Design review: a nanobody against molybdopterin molybdenumtransferase

The target was molybdopterin molybdenumtransferase from an Actinomycetota bacterium, and the sequence used may represent a single domain of the protein.

Target sequence: MIKNLFRIKIQAKAAQDYKHREGRTDFIRVVLEKTDSGYYFKPTGMQGSGILTSMAEADGLAVFPEDTSTIYKEETVDIYLLRQ

The site, as eventually modelled, combined strand residues Lys13, Tyr40 and Glu74 to Thr76 with loop residues Glu22, Gly23, Ser37, Glu66 to Thr70, Tyr72 and Lys73. The binder was a 121-residue nanobody (VHH).

Starting sequence: QVQLVESGGGSVQAGGSLRLSCAASGVTSVIKRLGWFRQAPGKQREFVAAISTDDGSTYYADSVKGRFTITRDNAKNTMYLQMDSLKPEDTAVYYCNARALLPSGTAPEYWGQGTQVTVSS

Modelled complex:
């Protein structure tokens, strides 16, 4: 078998409801927020003020599955970390 | 086209256990993910757990990790939520949820009617 090519994967909860185009798996750039109860994620570029979101370096890629039209607030998804 | 029926709710004392069942019927071959959500009075519905029908991957809210276990019986089109070490804050109506992917590319969702779980201190 080939050598391990996996990046570090964690789970994080959605900070809000997020809509998703179903029919394909999307890897969405997100920032992570650490809380007492674990990590929350927010997609980059979500807010009307692009400065806060577009200036934030993405921490990972959230997996939005092809079978999902909505990721609900508090729902756990897989995050592939982009930074160590 | 997909119907979901929950069962297994009831009342228990804190520290007790319950097992919820969700039976799926209809065109169940399109179901890609089954899950549980819950809603306590005066609160928003929150995610509890989910299981993928493709590879069996499971997902849990942090508040239930280590206490709840989601499993599925493929032959019976039934999903289970084993709830152990129950706490009063687990009191809620629990809803079964199915996410499907149709050949058209549409991903409809289906919901059950809910089953009450009450945990007394």
């Amino acid at each position: 078998m080939i050598k391990n090519l996996f990046r570090i994967k964690i789970q994080a909860k959605a900070a809000q409801d997020y809509k998703h185009r179903e029919g394909r798996t999307d890897f969405i750039r997100v920032v992570l927020e650490k809380t007492d109860s674990g990590y929350y994620f927010k997609p980059t570029g979500m807010q009307g003020s692009g400065i806060l979101t577009s200036m934030a370096e993405a921490d990972g890629l959230a997996v939005f599955p092809e079978d999902t039209s909505t990721i609900y607030k508090e729902e756990t998804v897989d995050i592939y970390l982009l930074r160590q | 086209q997909v119907q979901l029926v929950e069962s297994g709710g009831g009342s228990v004392q804190a520290g007790g256990s319950l097992r919820l069942s969700c039976a799926a019927s209809g065109v169940t071959s399109v179901i890609k993910r089954l899950g549980w959500f819950r809603q306590a009075p005066g609160k928003q519905r929150e995610f509890v757990a989910a299981i993928s029908t493709d590879d069996g991957s499971t997902y849990y809210a942090d508040s239930v990790k280590g206490r709840f276990t989601i499993t599925r019986d493929n032959a019976k089109n039934t999903m289970y939520l084993q709830m152990d070490s129950l706490k009063p804050e687990d009191t809620a109506v629990y809803y079964c949820n199915a996410r499907a992917l149709l050949p058209s590319g549409t991903a409809p969702e289906y919901w059950g009617q809910g089953t009450q779980v009450t945990v007394s201190s």

Residues are numbered sequentially along each chain, without an antibody numbering scheme. All structures here, and all gains, losses and neutral effects, were computational estimates rather than measurements. Each variant was compared with the parent sequence, meaning the best design up to that point.

R33S, in CDR1, seemed to diminish predicted affinity. The swap replaced a long, positively charged side chain with a small polar one. Neither the starting design nor the variant could be placed reliably on the target, so no contact explained the decline. Binder Arg33 was kept.

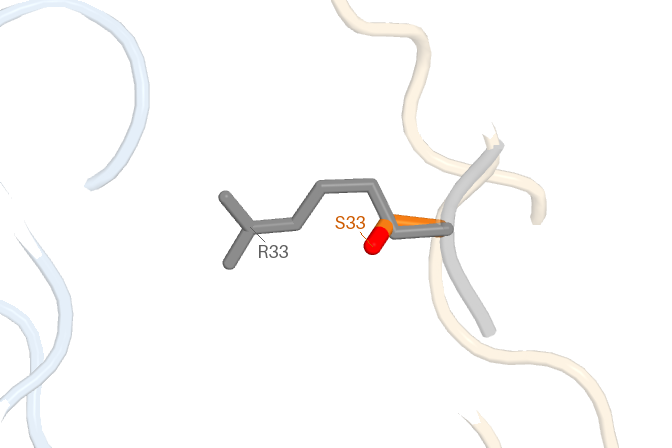
R33S, with the old binder laid onto the new pose, the old side chain in gray and the new in orange; target residues, blue in these close-ups, are too distant to be drawn here. Only one of the repeated predictions is pictured each time, with dashes for its possible hydrogen bonds; the text counts only contacts that most of the models share.

I'd call Y59N, in CDR2, a big predicted winner for binding the target. Where the parent had lacked a dependable binding mode, the variant settled with binder Asn59 against target Thr76. The smaller polar side chain may have fitted beside this strand where a tyrosine ring could not, though there were no trustworthy earlier contacts to compare. This variant became the parent sequence.

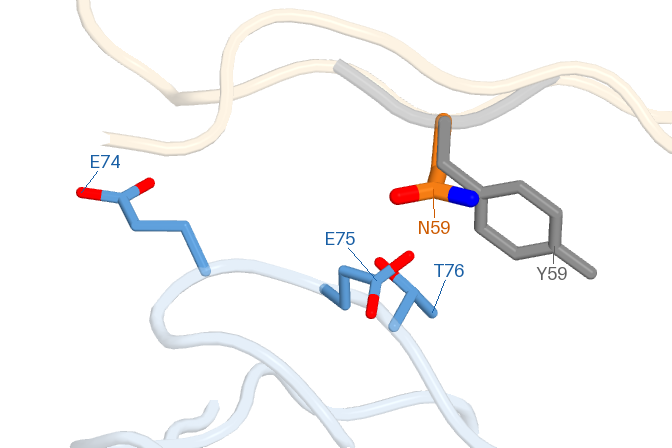
Y59N, with the old binder laid onto the new pose, beside target Glu74, Glu75 and Thr76.

R99L+G105Q, applied to CDR3, yielded a much looser binder in the prediction. In the parent, binder Arg99 lay against target Tyr72 and formed a salt bridge with target Glu75, while binder Gly105 shared a backbone-to-backbone hydrogen bond with target Gly23. The variant had no reliable placement. Leucine could not supply the charge, and glutamine may have disfavored a loop shape open to glycine, but the two effects could not be separated here. Both swaps were dropped.

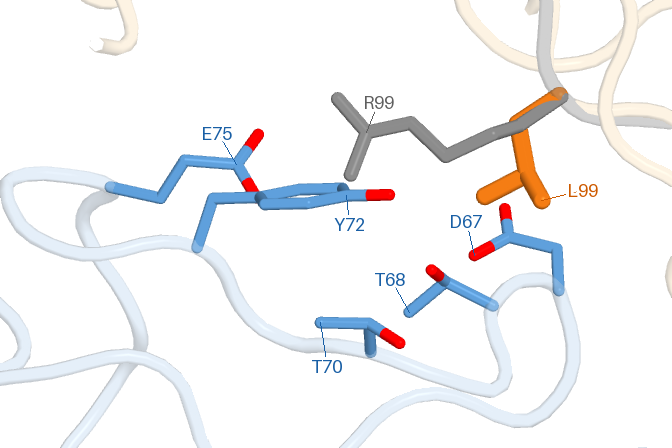
R99L, with the variant laid onto the earlier pose, among target Asp67, Thr68, Thr70, Tyr72 and Glu75.

The binder was next changed by S52D+L101Y, and what followed for predicted binding was enhancement. Binder position 52, in CDR2, made no consistent target contact as either serine or aspartate. Position 101, in CDR3, rested against target Glu66 and Asp67 as both leucine and tyrosine. Nearby, binder Arg33 switched its salt bridge from target Asp67 to Glu75, and binder Ala107 left target Asp67 and gained a backbone hydrogen bond to target Ser69. Binder Ala61 lost its contact with target Glu74. A ring with a polar hydroxyl plausibly suited the acidic loop better than leucine did, but this comparison alone could not assign the gain. Both swaps entered the parent sequence.

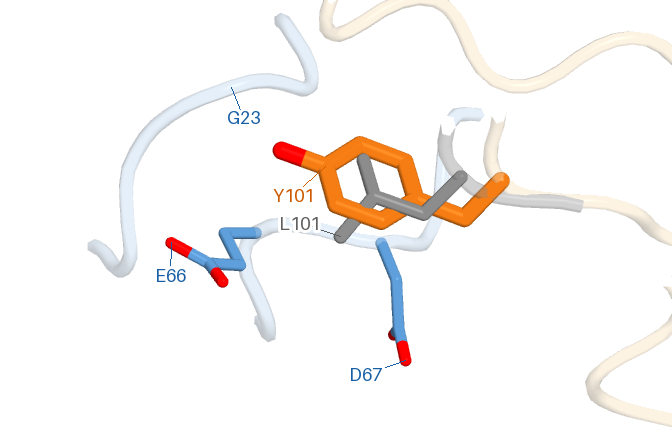
L101Y beside target Gly23, Glu66 and Asp67.

K32M, in CDR1, seemed to diminish predicted affinity sharply. Binder Lys32 had only grazed target Asp67, whereas methionine packed against it, so closer contact did not bring a better result. The likeliest reading was that a positive charge near this acidic loop was worth more than added nonpolar surface, even without a steady salt bridge. Lysine stayed.

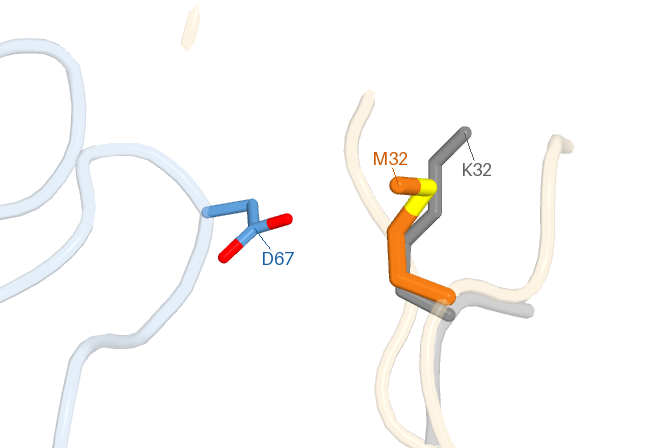
K32M beside target Asp67.

I'd call A107T, in CDR3, a heavy loser for predicted binding. Binder Ala107 had made backbone hydrogen bonds to target Glu22 and Ser69 while nestling against Glu22 and Thr68. With threonine, the binding mode became uncertain. Backbone hydrogen bonds need a close approach, and a side chain that branches at its first carbon may have crowded that approach or altered the loop. The parent kept alanine.

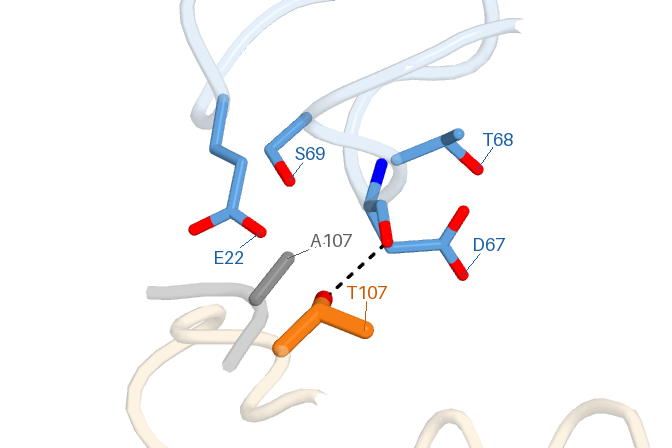
A107T among target Glu22, Asp67, Thr68 and Ser69.

R99Y yielded a far looser modelled binder, with no dependable position on the target. Tyrosine might in principle have replaced the packing of binder Arg99 against target Tyr72, but it could not replace the salt bridge to target Glu75. This single swap pointed to a need for arginine's charge and reach, consistent with the earlier variant that carried leucine there. Arg99 was retained.

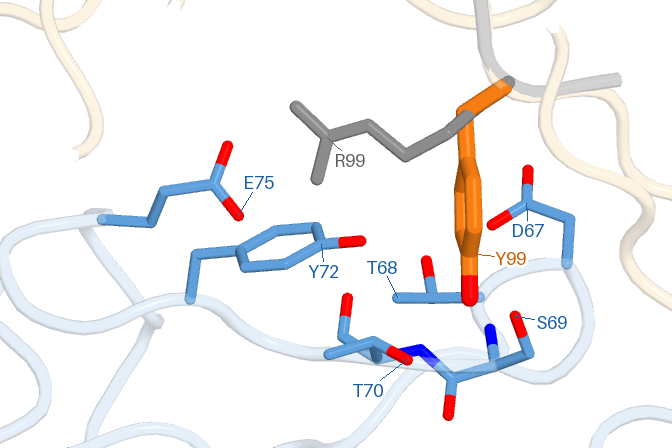
R99Y, with the variant laid onto the earlier pose, near target Asp67 to Thr70, Tyr72 and Glu75.

CDR2 was then changed by T53V, with no net effect on computed binding. Neither threonine nor the similarly shaped valine held a lasting contact with the target, which probably explained why the hydroxyl was dispensable. The parent sequence stayed as it was.

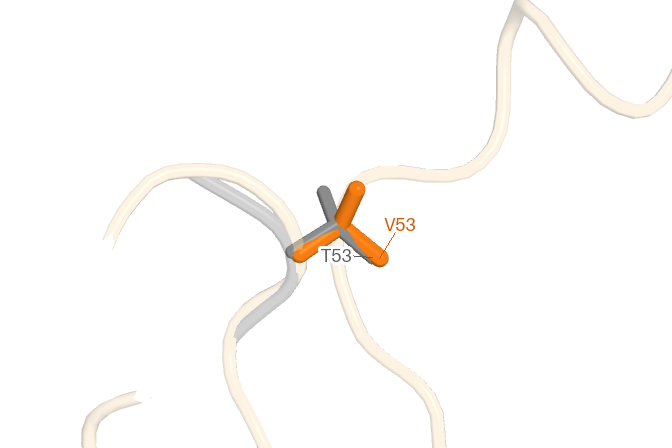
T53V, with no target residue near enough to be drawn.

A100E, in CDR3, seemed to reduce predicted affinity greatly. Binder Ala100 had made only glancing contact with target Asp67, and the glutamate variant could not be placed with confidence. A new negative charge near that aspartate was a plausible cause, although the extra bulk could also have disturbed CDR3. The swap was not kept.

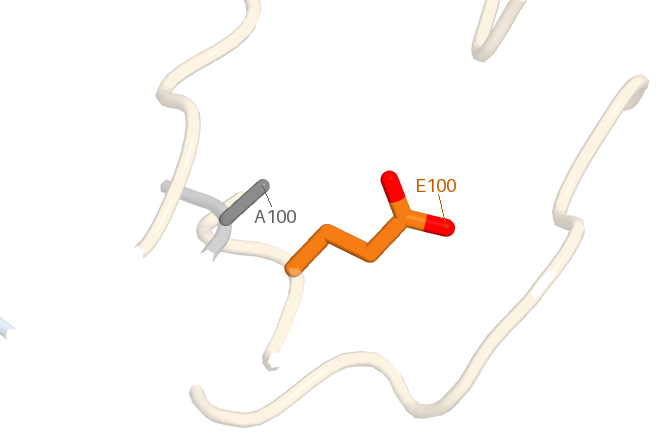
A100E, with no target residue within drawing distance.

I'd call Y101L a predicted loser for binding the target. Leucine still lay against target Glu66 and Asp67, as tyrosine had. However, binder Ala107 lost its backbone hydrogen bond to target Ser69 and returned to target Asp67, while binder Gly105 gained a backbone hydrogen bond with target Gly23. Because binder Asp52 remained, this reversal isolated position 101 and showed that tyrosine contributed in its own right, perhaps by setting how the rest of CDR3 met the target. Tyr101 stayed.

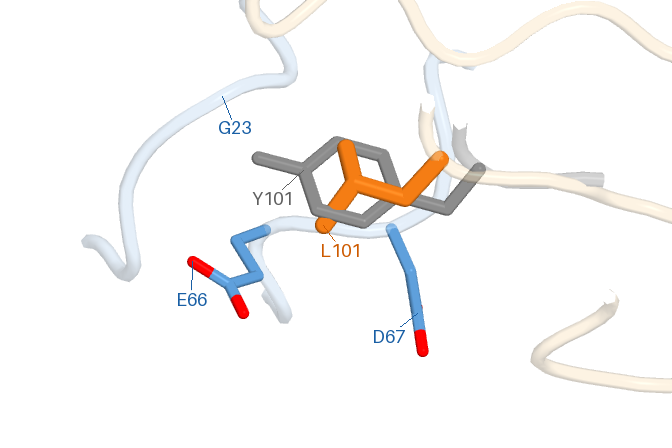
Y101L beside target Gly23, Glu66 and Asp67.

N59I, applied to this parent, yielded a much looser predicted binder. Binder Asn59 had rested on target Thr76, and with isoleucine no convincing complex emerged. A branched, nonpolar side chain probably suited this polar stretch of strand poorly. Taken with the original tyrosine, it suggested that the position favored something compact and polar. Isoleucine was not carried forward.

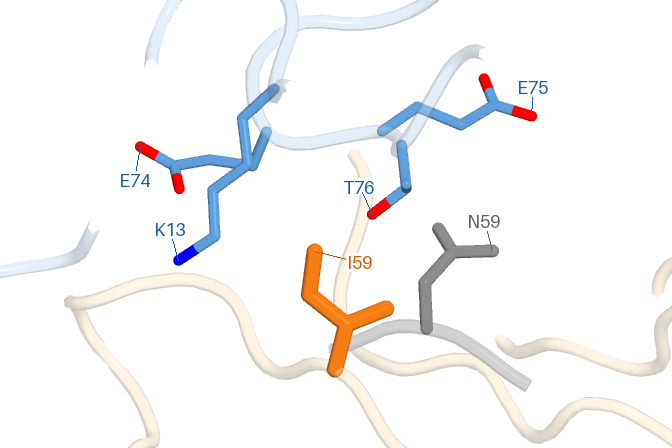
N59I near target Lys13, Glu74, Glu75 and Thr76.

The binder was changed by R33L, and what followed was severe impairment of computed binding. In this parent, binder Arg33 formed a salt bridge with target Glu75, and the leucine variant lacked a well-defined placement. Binder Arg99 paired with the same glutamate, but one arginine apparently could not cover for the other. Serine had also removed this charge and done worse, so both results fitted a need for a cation at position 33. Arginine remained.

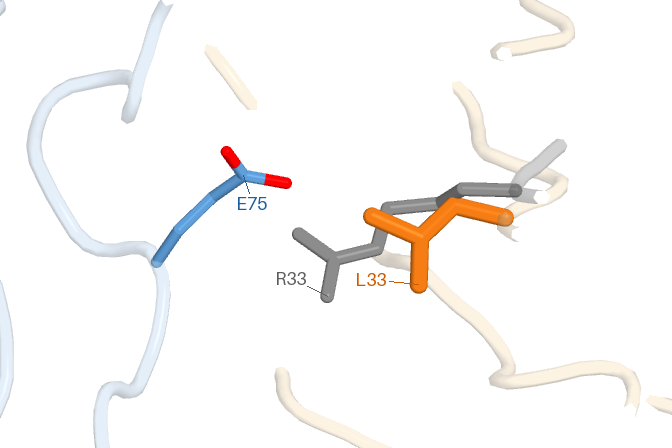
R33L beside target Glu75.

A50D+E109Q seemed to diminish predicted affinity by a wide margin. Binder Ala50, in CDR2, had brushed target Glu75, and binder Glu109, in CDR3, had both packed against and hydrogen bonded to target Tyr72. The variant's binding mode was unresolved. Aspartate may have repelled target Glu75, and glutamine may have been a weaker partner for the tyrosine, but neither swap was tested alone. Both were discarded.

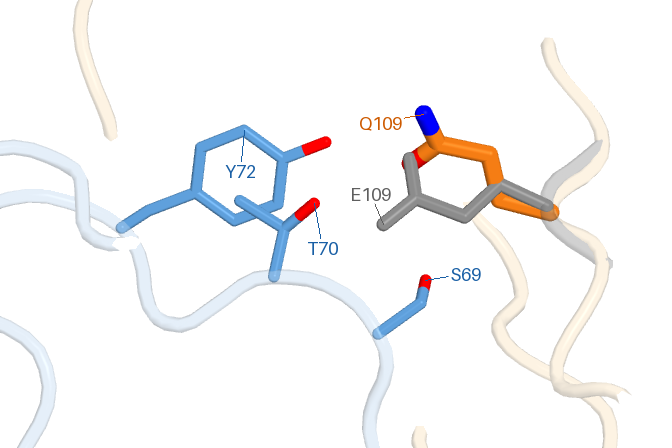
E109Q, with the variant laid onto the earlier pose, near target Ser69, Thr70 and Tyr72.

I'd call T106G, in CDR3, a loser for modelled binding. Threonine and glycine each made only marginal contact with target Glu22, and binder Tyr101 even gained a contact with that residue. The contacts did not explain the loss, though glycine may have made the loop too flexible. The parent kept threonine.

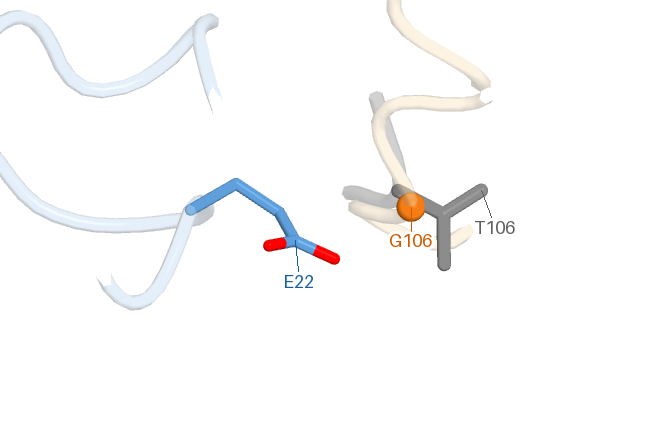
T106G beside target Glu22.

T106A yielded a binder predicted to be about equivalent to the parent sequence. Alanine skimmed target Glu22 just as threonine had. Threonine's hydroxyl and branching therefore looked unnecessary, which supported the idea that glycine's cost lay in backbone freedom. With no clear gain, the swap was not adopted.

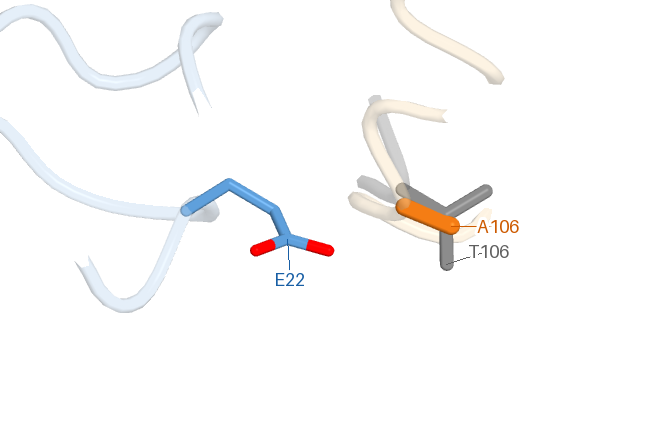
T106A beside target Glu22.

The binder was changed by N59D, and predicted binding was enhanced. Asparagine had simply packed against target Thr76. Aspartate kept that packing, added hydrogen bonds to the side chain and backbone of Thr76, and formed a salt bridge with target Lys13. Binder Ala61 also regained its contact with target Glu74. In exchange, binder Asp62 lost its own salt bridge to target Lys13, and the new carboxylate sat near the like charge of target Glu75. The added polar bonds, from a side chain of nearly unchanged size, apparently outweighed those costs, and the swap was kept.

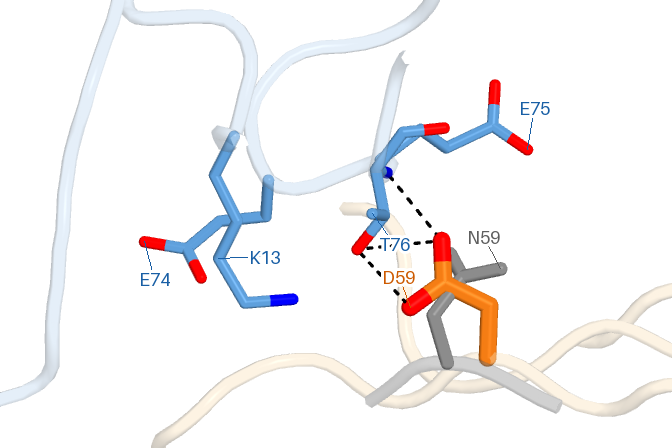
N59D near target Lys13, Glu74, Glu75 and Thr76.

That variant was the best design overall, differing from the start by S52D+Y59D+L101Y. It was predicted to bind far better than the starting nanobody, and its interface was modelled with confidence.

Final sequence: QVQLVESGGGSVQAGGSLRLSCAASGVTSVIKRLGWFRQAPGKQREFVAAIDTDDGSTDYADSVKGRFTITRDNAKNTMYLQMDSLKPEDTAVYYCNARAYLPSGTAPEYWGQGTQVTVSS

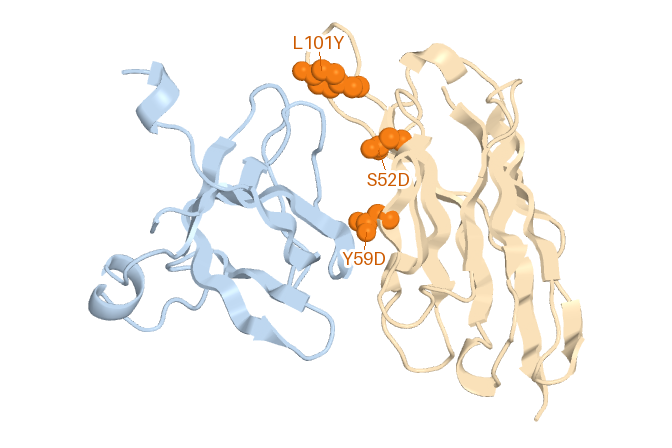
The whole final complex, with the target in pale blue, the binder in pale orange and the side chains that differ from the start as orange spheres.

The predictions favored a binder that met this largely acidic site with well-placed positive charge. That meant arginines at binder positions 33 and 99, both paired with target Glu75, and lysine at 32, near target Asp67. Negative charge helped where it had a specific partner: at binder position 59, facing target Lys13 and Thr76, aspartate did best, asparagine came next, and tyrosine and isoleucine did far worse than asparagine. In CDR3, the predictions preferred tyrosine to leucine at 101, against target Glu66 and Asp67, and a small alanine at 107, where the backbone bonded to target Glu22 and Ser69.

Other contacts in the final model were never tested individually. Binder Phe37 and Glu109 joined Arg99 around target Tyr72, and binder Phe47 covered target Glu74 and Glu75. The framework stretch from binder Tyr60 to Asp62 engaged target Lys13, Ser37, Tyr40 and Glu74. Binder Asp52 had no demonstrated role of its own, while valine at 53 and alanine at 106 were tolerated.

The predictions disfavored uncharged replacements at binder positions 32, 33 and 99, glutamate at 100, threonine at 107, glycine at 106, and the combination of aspartate at 50 with glutamine at 109. Light contact did not make a position safe to change, since binder Lys32, Ala100 and Thr106 hardly met the target, yet a swap at each lowered predicted binding.